The target is a GIY-YIG domain-containing protein from Paenibacillus.

Target sequence: MADWSRVLPFTPESAELIPEEIGIFVFLTKQLDNRMYKVIYVEQTTNLRARYLDYVNGEEPYLLEHAINYRYVVEPKQEARDAEEKLVLTEGSPTLNLIKNGALSIN

Starting nanobody, numbered sequentially rather than by an antibody scheme: QVQLQESGGGLVQAGGSLRLSCAVSGITSNIGSMYWYRQAPGKQRELVAIITRRGTAYYADSAKGRFTISRDNTKNTVYLQMDNLKPEDTAVYYCNAVINLVRYWGQGTQVTVSS

Folding the sequences together gives this model.
């Protein structure tokens, strides 16, 4: 069972709160009327903090335009990360992942 | 204070080439992704190309195959090589840079392509 962070705002200030650990990011829209969030991206990384700095500097340009919130989980076991990523891909159909996989066109 | 300065615009005949440059000054941290936009008279500003700090390039459909974005991180400069120019490429071209989610814009440089 993954121990995801709470939903956090996508801001430069968040970087200092994110551990330098192996884990998974999920990027989200603003909160919807039903109090849920639309998932737009999932990615595993070997260093959560270092990768977050990439995001705030536009290494994934789609996230600059569409991401409002995010959450992360520290997960050192690859099999657990793969399983969790697969669940997010299946349940959320995240837009940027579909674009990168060739299922949608980049805007 | 951060300043972006475009150069390399001008008048060129259709089929010709131009190379735009945009130099970034007044920075105290590394520049993130850099962008070229353009705006033709009476039209909305549109994305042309993006280059990330690591060098990954993205292009609008109108630019693919004709334009090449590149950057020199030691000079804090982004370039747009424009080949096989068409009259519909006539616009003011703007560069843009991202630093810690903050976008900085240049003043633009005019590109005019005559038939």
């Amino acid at each position: 069972m993954a121990d995801w962070s709470r939903v956090l705002p996508f801001t430069p200030e968040s970087a200092e709160l994110i551990p330098e650990e192996i884990g998974i990011f999920v990027f989200l829209t603003k909160q919807l009327d039903n109090r849920m969030y639309k998932v737009i991206y999932v990615e595993q990384t070997t260093n959560l903090r270092a990768r977050y700095l990439d995001y705030v500097n536009g290494e994934e340009p789609y996230l600059l335009e569409h991401a409002i919130n995010y959450r992360y989980v520290v997960e050192p076991k690859q099999e657990a990360r793969d399983a969790e990523e697969k669940l997010v891909l299946t349940e959320g159909s995240p837009t940027l992942n579909l674009i990168k996989n060739g299922a949608l066109s980049i805007n | 204070q951060v300043q972006l300065q475009e150069s390399g615009g001008g008048l060129v005949q259709a089929g010709g080439s131009l190379r735009l440059s945009c130099a970034v000054s007044g920075i105290t941290s590394n520049i993130g992704s850099m962008y070229w936009y353009r705006q033709a008279p009476g039209k909305q500003r549109e994305l042309v190309a993006i280059i990330t700090r690591r060098g990954t390039a993205y292009y609008a459909d109108s630019a693919k195959g004709r334009f090449t974005i590149s950057r020199d991180n030691t000079k804090n400069t982004v370039y747009l090589q424009m080949d096989n120019l068409k009259p519909e490429d006539t616009a003011v071209y703007y560069c843009n840079a991202v630093i810690n989610l903050v976008r900085y814009w240049g003043q633009g440089t005019q590109v005019t392509v005559s038939s």

All structures and outcomes here come from computation, and none has been measured in an experiment.

The first candidate swaps T to S at position 52 in CDR2, where the threonine hydrogen bonds to target E59 and rests against E59 and P61. The variant is predicted to associate far less readily than its parent, the starting design. No reliable pose emerges. Serine keeps the hydroxyl, so the missing methyl group may matter for packing or for orienting that hydroxyl.

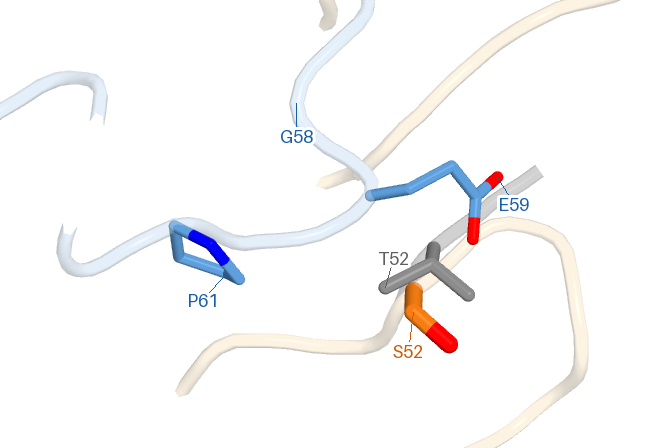
T to S at position 52 near target G58, E59 and P61, with the old side chain gray, the new one orange and target residues blue. Here and below, any dashes link polar atoms that lie close in one sampled model; the discussion ignores those that don't recur across predictions.

Next is R to Y at position 54. This CDR2 arginine forms a salt bridge with target D54, lies against E59 and sits near the like-charged R51. The variant shows much poorer predicted binding. It cannot be placed with confidence, so a poor fit of the rigid ring among these charges is only a guess.

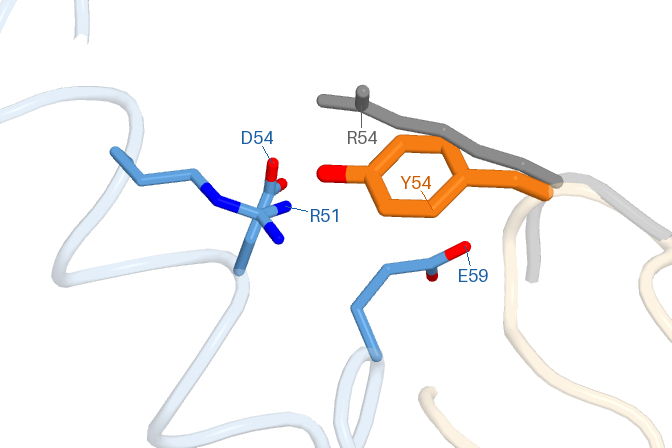
R to Y at position 54, overlaid on the parent's pose, with target R51, D54 and E59.

In CDR1, Y35 only grazes target P61 and L64. With Y to F at position 35, the modelled association seems to improve, and this candidate becomes the parent. F35 lightly touches L64, and binder S33 gains a hydrogen bond to the backbone of target G58. Dropping the hydroxyl plausibly suits this nonpolar patch.

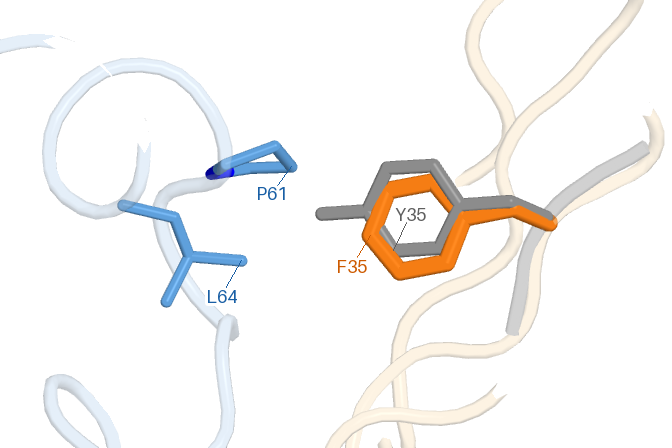
Y to F at position 35, beside target P61 and L64.

The next swap is S to A at position 33, also in CDR1. Besides its new bond, the serine packs against target G58 and shares a backbone hydrogen bond with N57. The variant is expected to associate more readily than the parent and replaces it, carrying F35 along. A33 gives up the bond to G58 but keeps the other two contacts. Binder R54 gains a salt bridge with target E59, while binder R53 leaves target N57. A small side chain apparently suffices here, without a hydroxyl.

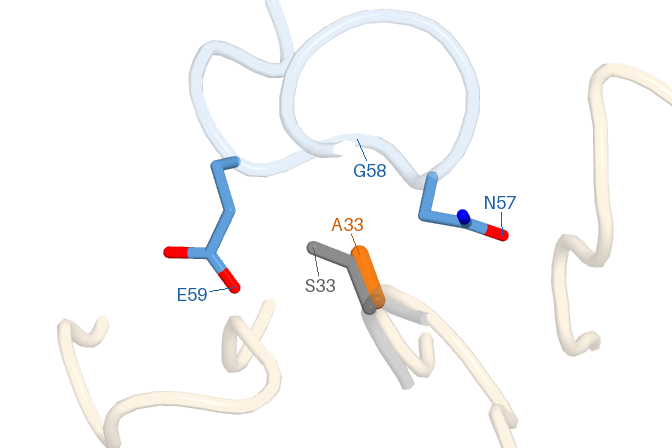
S to A at position 33, with target N57, G58 and E59.

L101 in CDR3 nestles against target F10, T11, P12 and V56, and makes a backbone-to-backbone hydrogen bond with V56. Swapping L to Q at position 101 gives much poorer predicted binding. Glutamine still touches P12 and V56 but loses F10 and T11, and its backbone bonds to N57 instead. Binder N100 also loses a hydrogen bond to target N57. A polar amide probably covers this largely nonpolar patch less well.

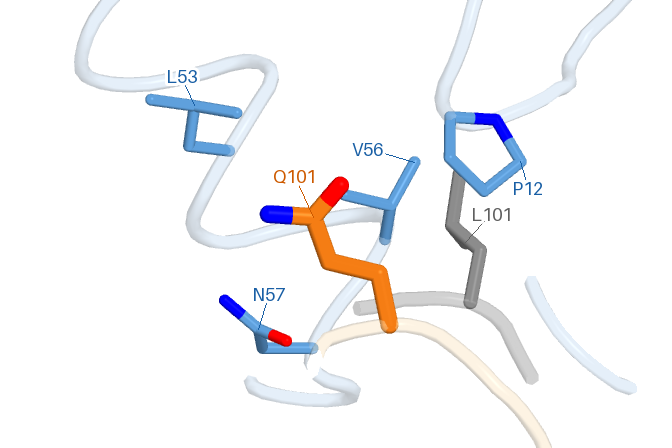
L to Q at position 101, with the parent overlaid on the new pose, near target P12, L53, V56 and N57.

Another candidate replaces the same leucine and its grip on that patch. With L to R at position 101, the computed association seems to deteriorate sharply. Arginine also keeps target P12 and V56 while losing F10 and T11. Contacts reshuffle elsewhere, including a new salt bridge from binder R53 to target E59, but these apparently cannot make up for leucine's packing.

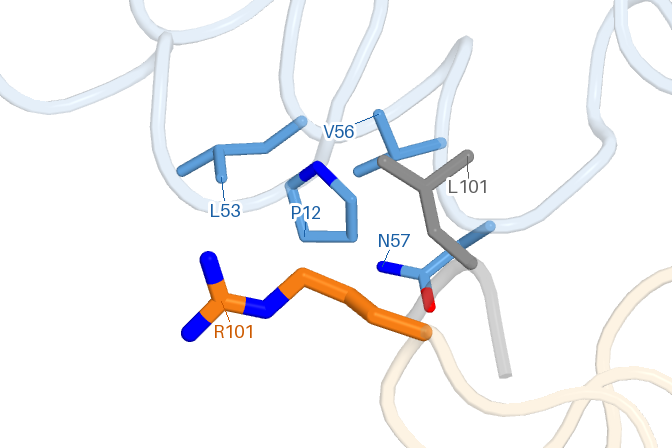
L to R at position 101, with the parent overlaid on the new pose, near target P12, L53, V56 and N57.

Also in CDR3, V to H at position 98 replaces a valine that sits against target N57 and L64. The variant is predicted to associate far less readily than the parent. Histidine retains only L64, binder N100 loses both hydrogen bonds to target N57, and binder R54 loses its salt bridge to target E59. The larger, more polar ring likely unsettles how CDR3 lies on the target.

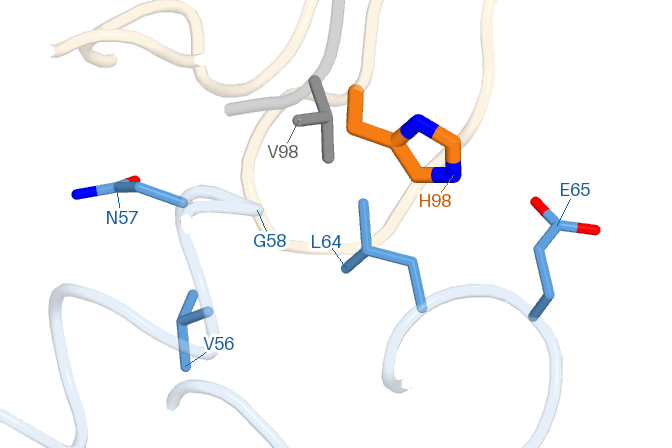
V to H at position 98, among target V56, N57, G58, L64 and E65.

Back in CDR2, T to N at position 52 changes the threonine that bonds to target E59 and packs against E59 and P61. This variant shows much poorer computed binding. Asparagine touches both residues but bonds to the E59 backbone, and the pose shifts. Despite new polar contacts elsewhere, binder R53 loses its backbone bond to target E59, and binder R54 its salt bridge to target D54. Together with the serine result, this suggests that threonine's branched shape matters.

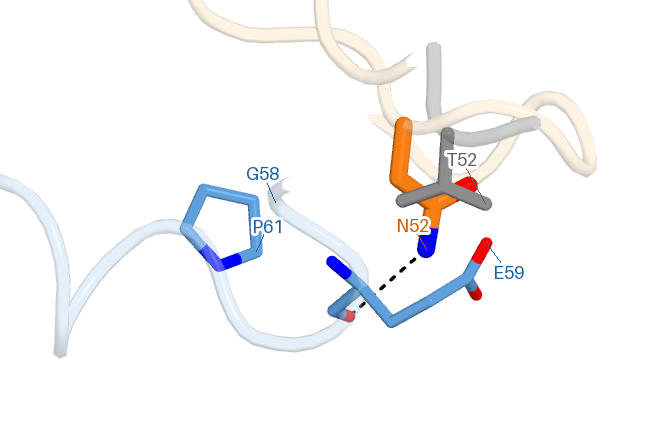
T to N at position 52, with target G58, E59 and P61.

G32 in CDR1 makes only glancing contact with target N57. With G to Y at position 32, the modelled association seems to weaken. Tyrosine hardly engages N57 either, and although binder I31 now packs there, binder V98 and N100 each lose a contact with it. The added bulk may disturb the neighboring loops for little return.

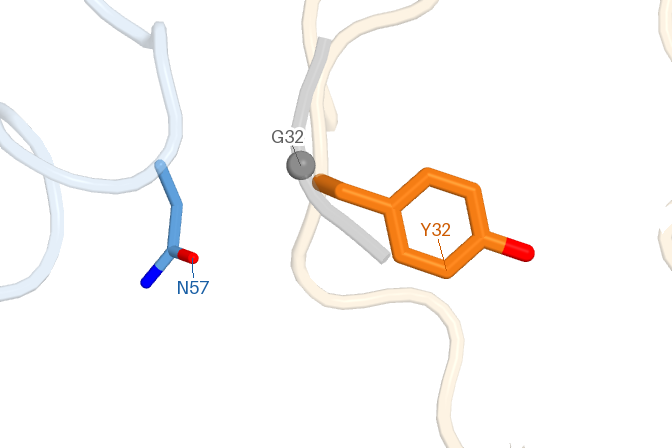
G to Y at position 32, next to target N57.

The swap N to D at position 100 alters a CDR3 residue that touches target P12 and hydrogen bonds to N57 through both backbone and side chain. The variant is expected to associate far less readily than the parent. Of those contacts, only the side-chain bond disappears. Aspartate cannot donate a hydrogen bond as the amide can, and its negative charge may be costly on this acid-rich face of the target.

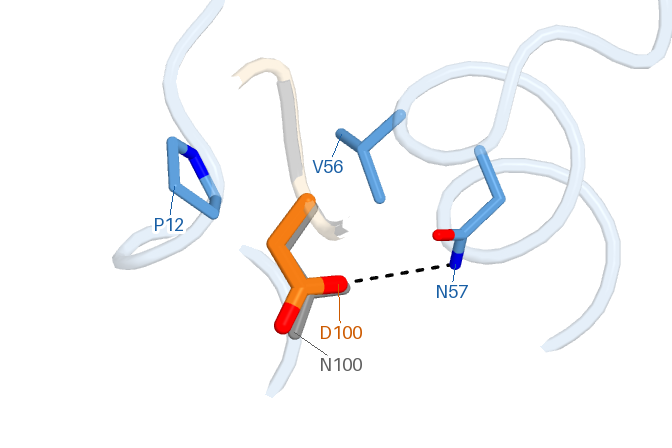
N to D at position 100, with target P12, V56 and N57.

Next door, L to D at position 101 replaces the leucine covering target F10, T11, P12 and V56. The variant shows much poorer predicted binding. There is no trustworthy pose to inspect, but the result agrees with glutamine and arginine in suggesting that this patch needs a hydrophobic partner.

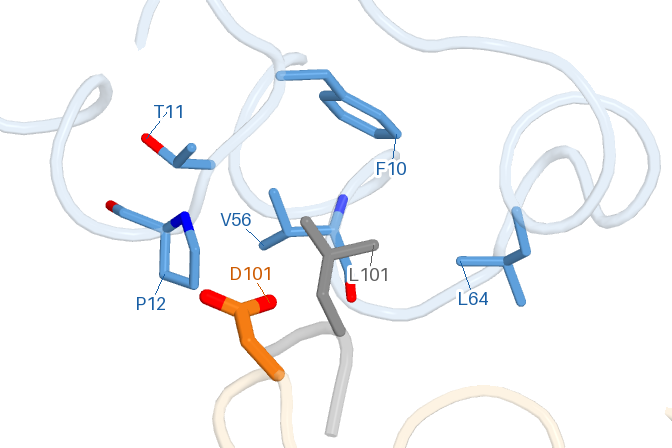
L to D at position 101, overlaid on the parent's pose, with target F10, T11, P12, V56 and L64.

In the parent, R54 forms salt bridges with target D54 and E59 near R51, and also meets E59 through packing and a backbone hydrogen bond. With R to S at position 54, the computed association seems to hold, and the parent stays. Serine keeps the backbone bond and adds its own hydrogen bond to E59, while binder R53 regains contact with target N57. These gains, plus relief from repulsion by target R51, may offset the lost salt bridges.

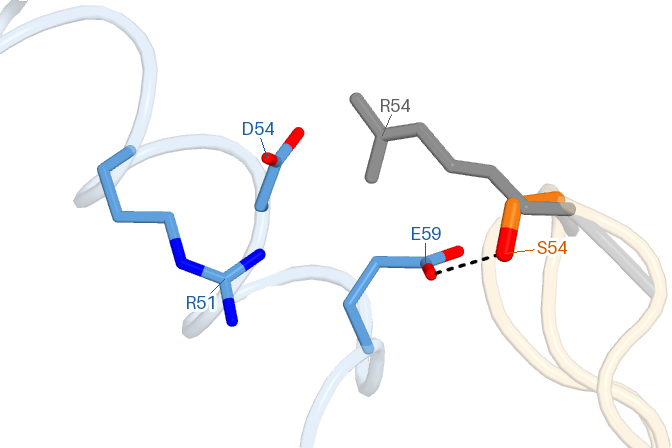
R to S at position 54, near target R51, D54 and E59.

R to K at position 54 exchanges that same salt-bridging arginine for another cation. The variant is predicted to associate about as readily as the parent and is not carried forward. Lysine reproduces arginine's contacts except the salt bridge to target E59, and binder N100 loses its side-chain bond to target N57. Neither contact appears essential.

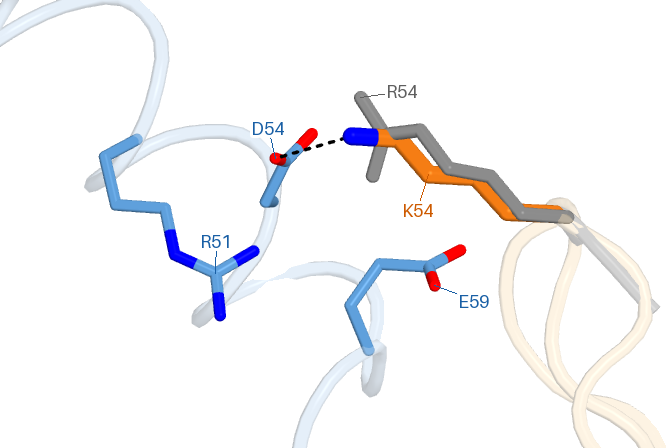
R to K at position 54, near target R51, D54 and E59.

Its CDR2 neighbor R53 holds target E59 through a backbone hydrogen bond. The variant with R to F at position 53 shows essentially unchanged predicted binding, so the parent is retained. The backbone bond survives, which may explain the tolerance, even though binder T52 and R54 each lose a contact with target E59, and binder N100 one with target N57.

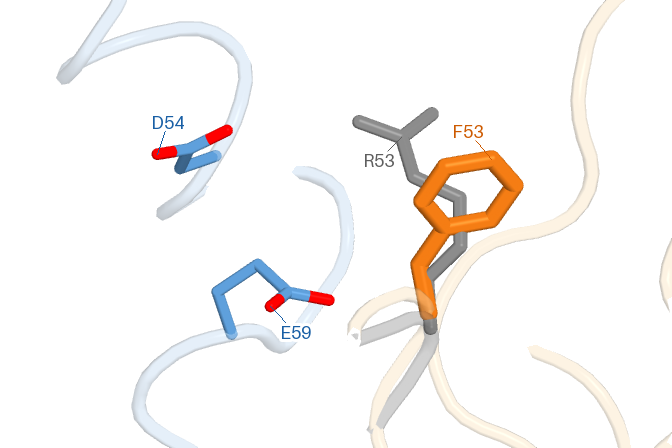
R to F at position 53, with target D54 and E59.

I50 in CDR2 leans on target P61. With I to L at position 50, the modelled association seems to stay level, and isoleucine is kept. Leucine touches the same proline, though binder N100 loses its side-chain bond to target N57. Either similarly sized aliphatic residue appears able to do the job.

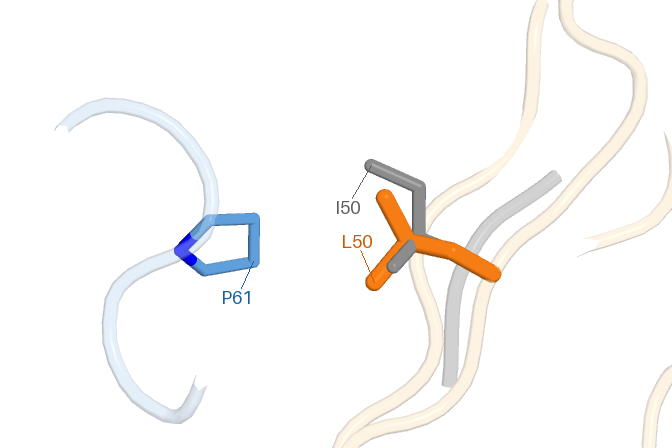
I to L at position 50, beside target P61.

The next candidate has R to N at position 53, where the arginine's contact is its backbone bond to target E59. It is expected to associate far less readily than the parent. That bond persists, while binder R54 loses its salt bridge to target E59 and binder N100 its side-chain bond to target N57. The K54 candidate tolerates both losses, so the contacts do not explain this drop.

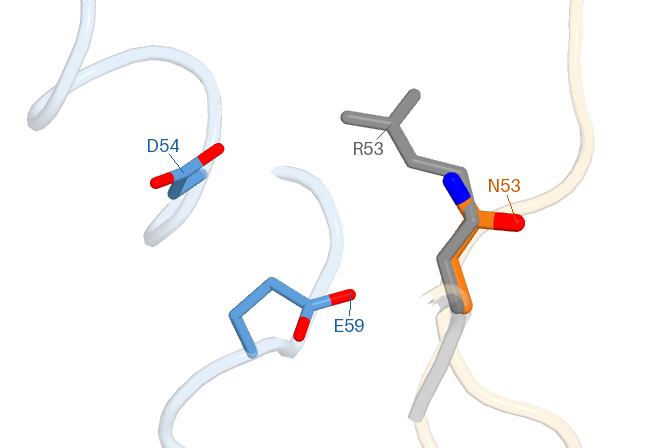
R to N at position 53, with target D54 and E59.

I to W at position 50 puts an indole in place of the isoleucine resting on target P61. The variant shows poorer computed binding. Tryptophan reaches both E59 and P61, and binder A33 and F35 gain contacts, but binder T52 loses its hydrogen bond and its packing against those two target residues. The large ring seems to crowd out a useful neighbor.

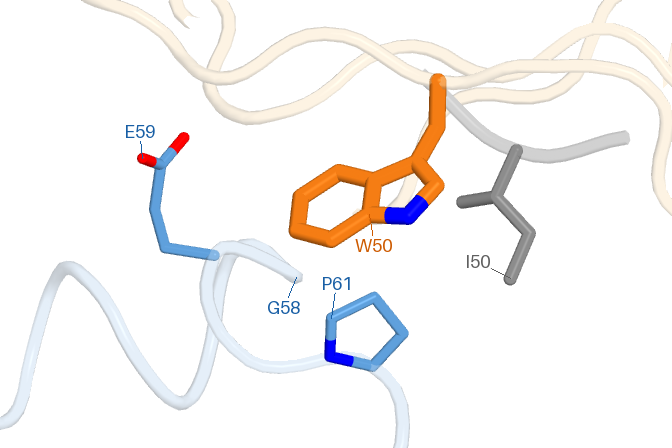
I to W at position 50, with target G58, E59 and P61.

In CDR1, G to I at position 32 adds a branched side chain where glycine just brushes target N57. The predicted association seems to deteriorate badly, and no dependable pose is found. As with tyrosine, the loop may lack room for a bulky residue, or may rely on glycine's backbone freedom.

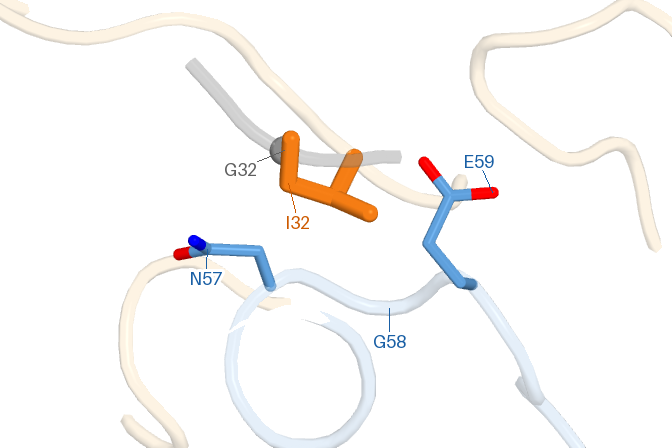
G to I at position 32, near target N57, G58 and E59.

I99 in CDR3 has only marginal contact with target N57. With I to L at position 99, the variant is predicted to associate more readily than the parent, and the swap is kept. Leucine lightly touches target V56 and N57, and binder R53 now packs against N57. Binder R54 loses its salt bridge to target E59, and binder N100 its side-chain bond to target N57. The contacts offer no clear reason, though moving the branch away from the backbone might help CDR3 settle.

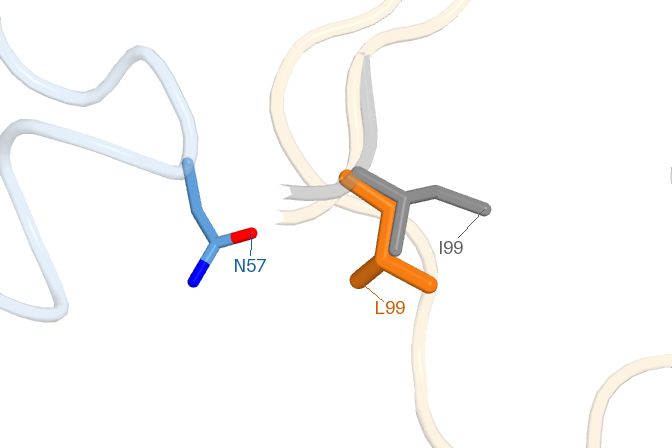
I to L at position 99, next to target N57.

That candidate is the best overall, combining S to A at position 33, Y to F at position 35 and I to L at position 99. Its predicted binding is far better than the starting design's, and its interface is modelled with confidence.

Final sequence: QVQLQESGGGLVQAGGSLRLSCAVSGITSNIGAMFWYRQAPGKQRELVAIITRRGTAYYADSAKGRFTISRDNTKNTVYLQMDNLKPEDTAVYYCNAVLNLVRYWGQGTQVTVSS

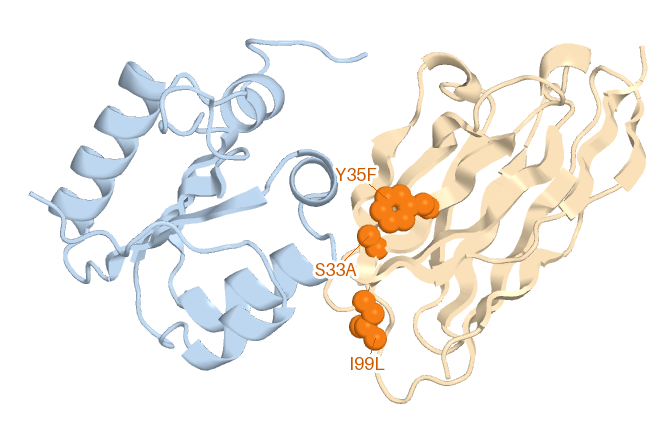
The whole final complex, with the target pale blue, the binder pale orange and the side chains that differ from the start as orange spheres.

Against this target, the predictions favor a binder that hydrogen bonds to the target's V56 to E59 stretch through its own backbone, at positions 33, 53, 100 and 101, and surrounds those bonds with modest nonpolar side chains. Binder L101 covers target F10, T11, P12 and V56, binder V98 fits against target N57 and L64, and binder T52 meets target E59 and P61. None of the three tolerates the replacements tried.

Elsewhere on the binder, the predictions favor glycine at 32, alanine at 33, phenylalanine at 35 against target L64, isoleucine or leucine at 50, leucine at 99 and a neutral amide over an acid at 100. Position 53 accepts arginine or phenylalanine, and position 54 accepts arginine, lysine or serine. Binder Y58 on target P61 and the salt bridge from binder R103 to target E65 complete the interface, though their importance is untested.

The changes predicted to weaken binding are polar or charged residues at 101, serine or asparagine at 52, aspartate at 100, asparagine at 53, tyrosine at 54, and extra bulk at 32, 50 or 98. The computed gains all come from subtle swaps beside the main contacts, which remove a hydroxyl or move a methyl group.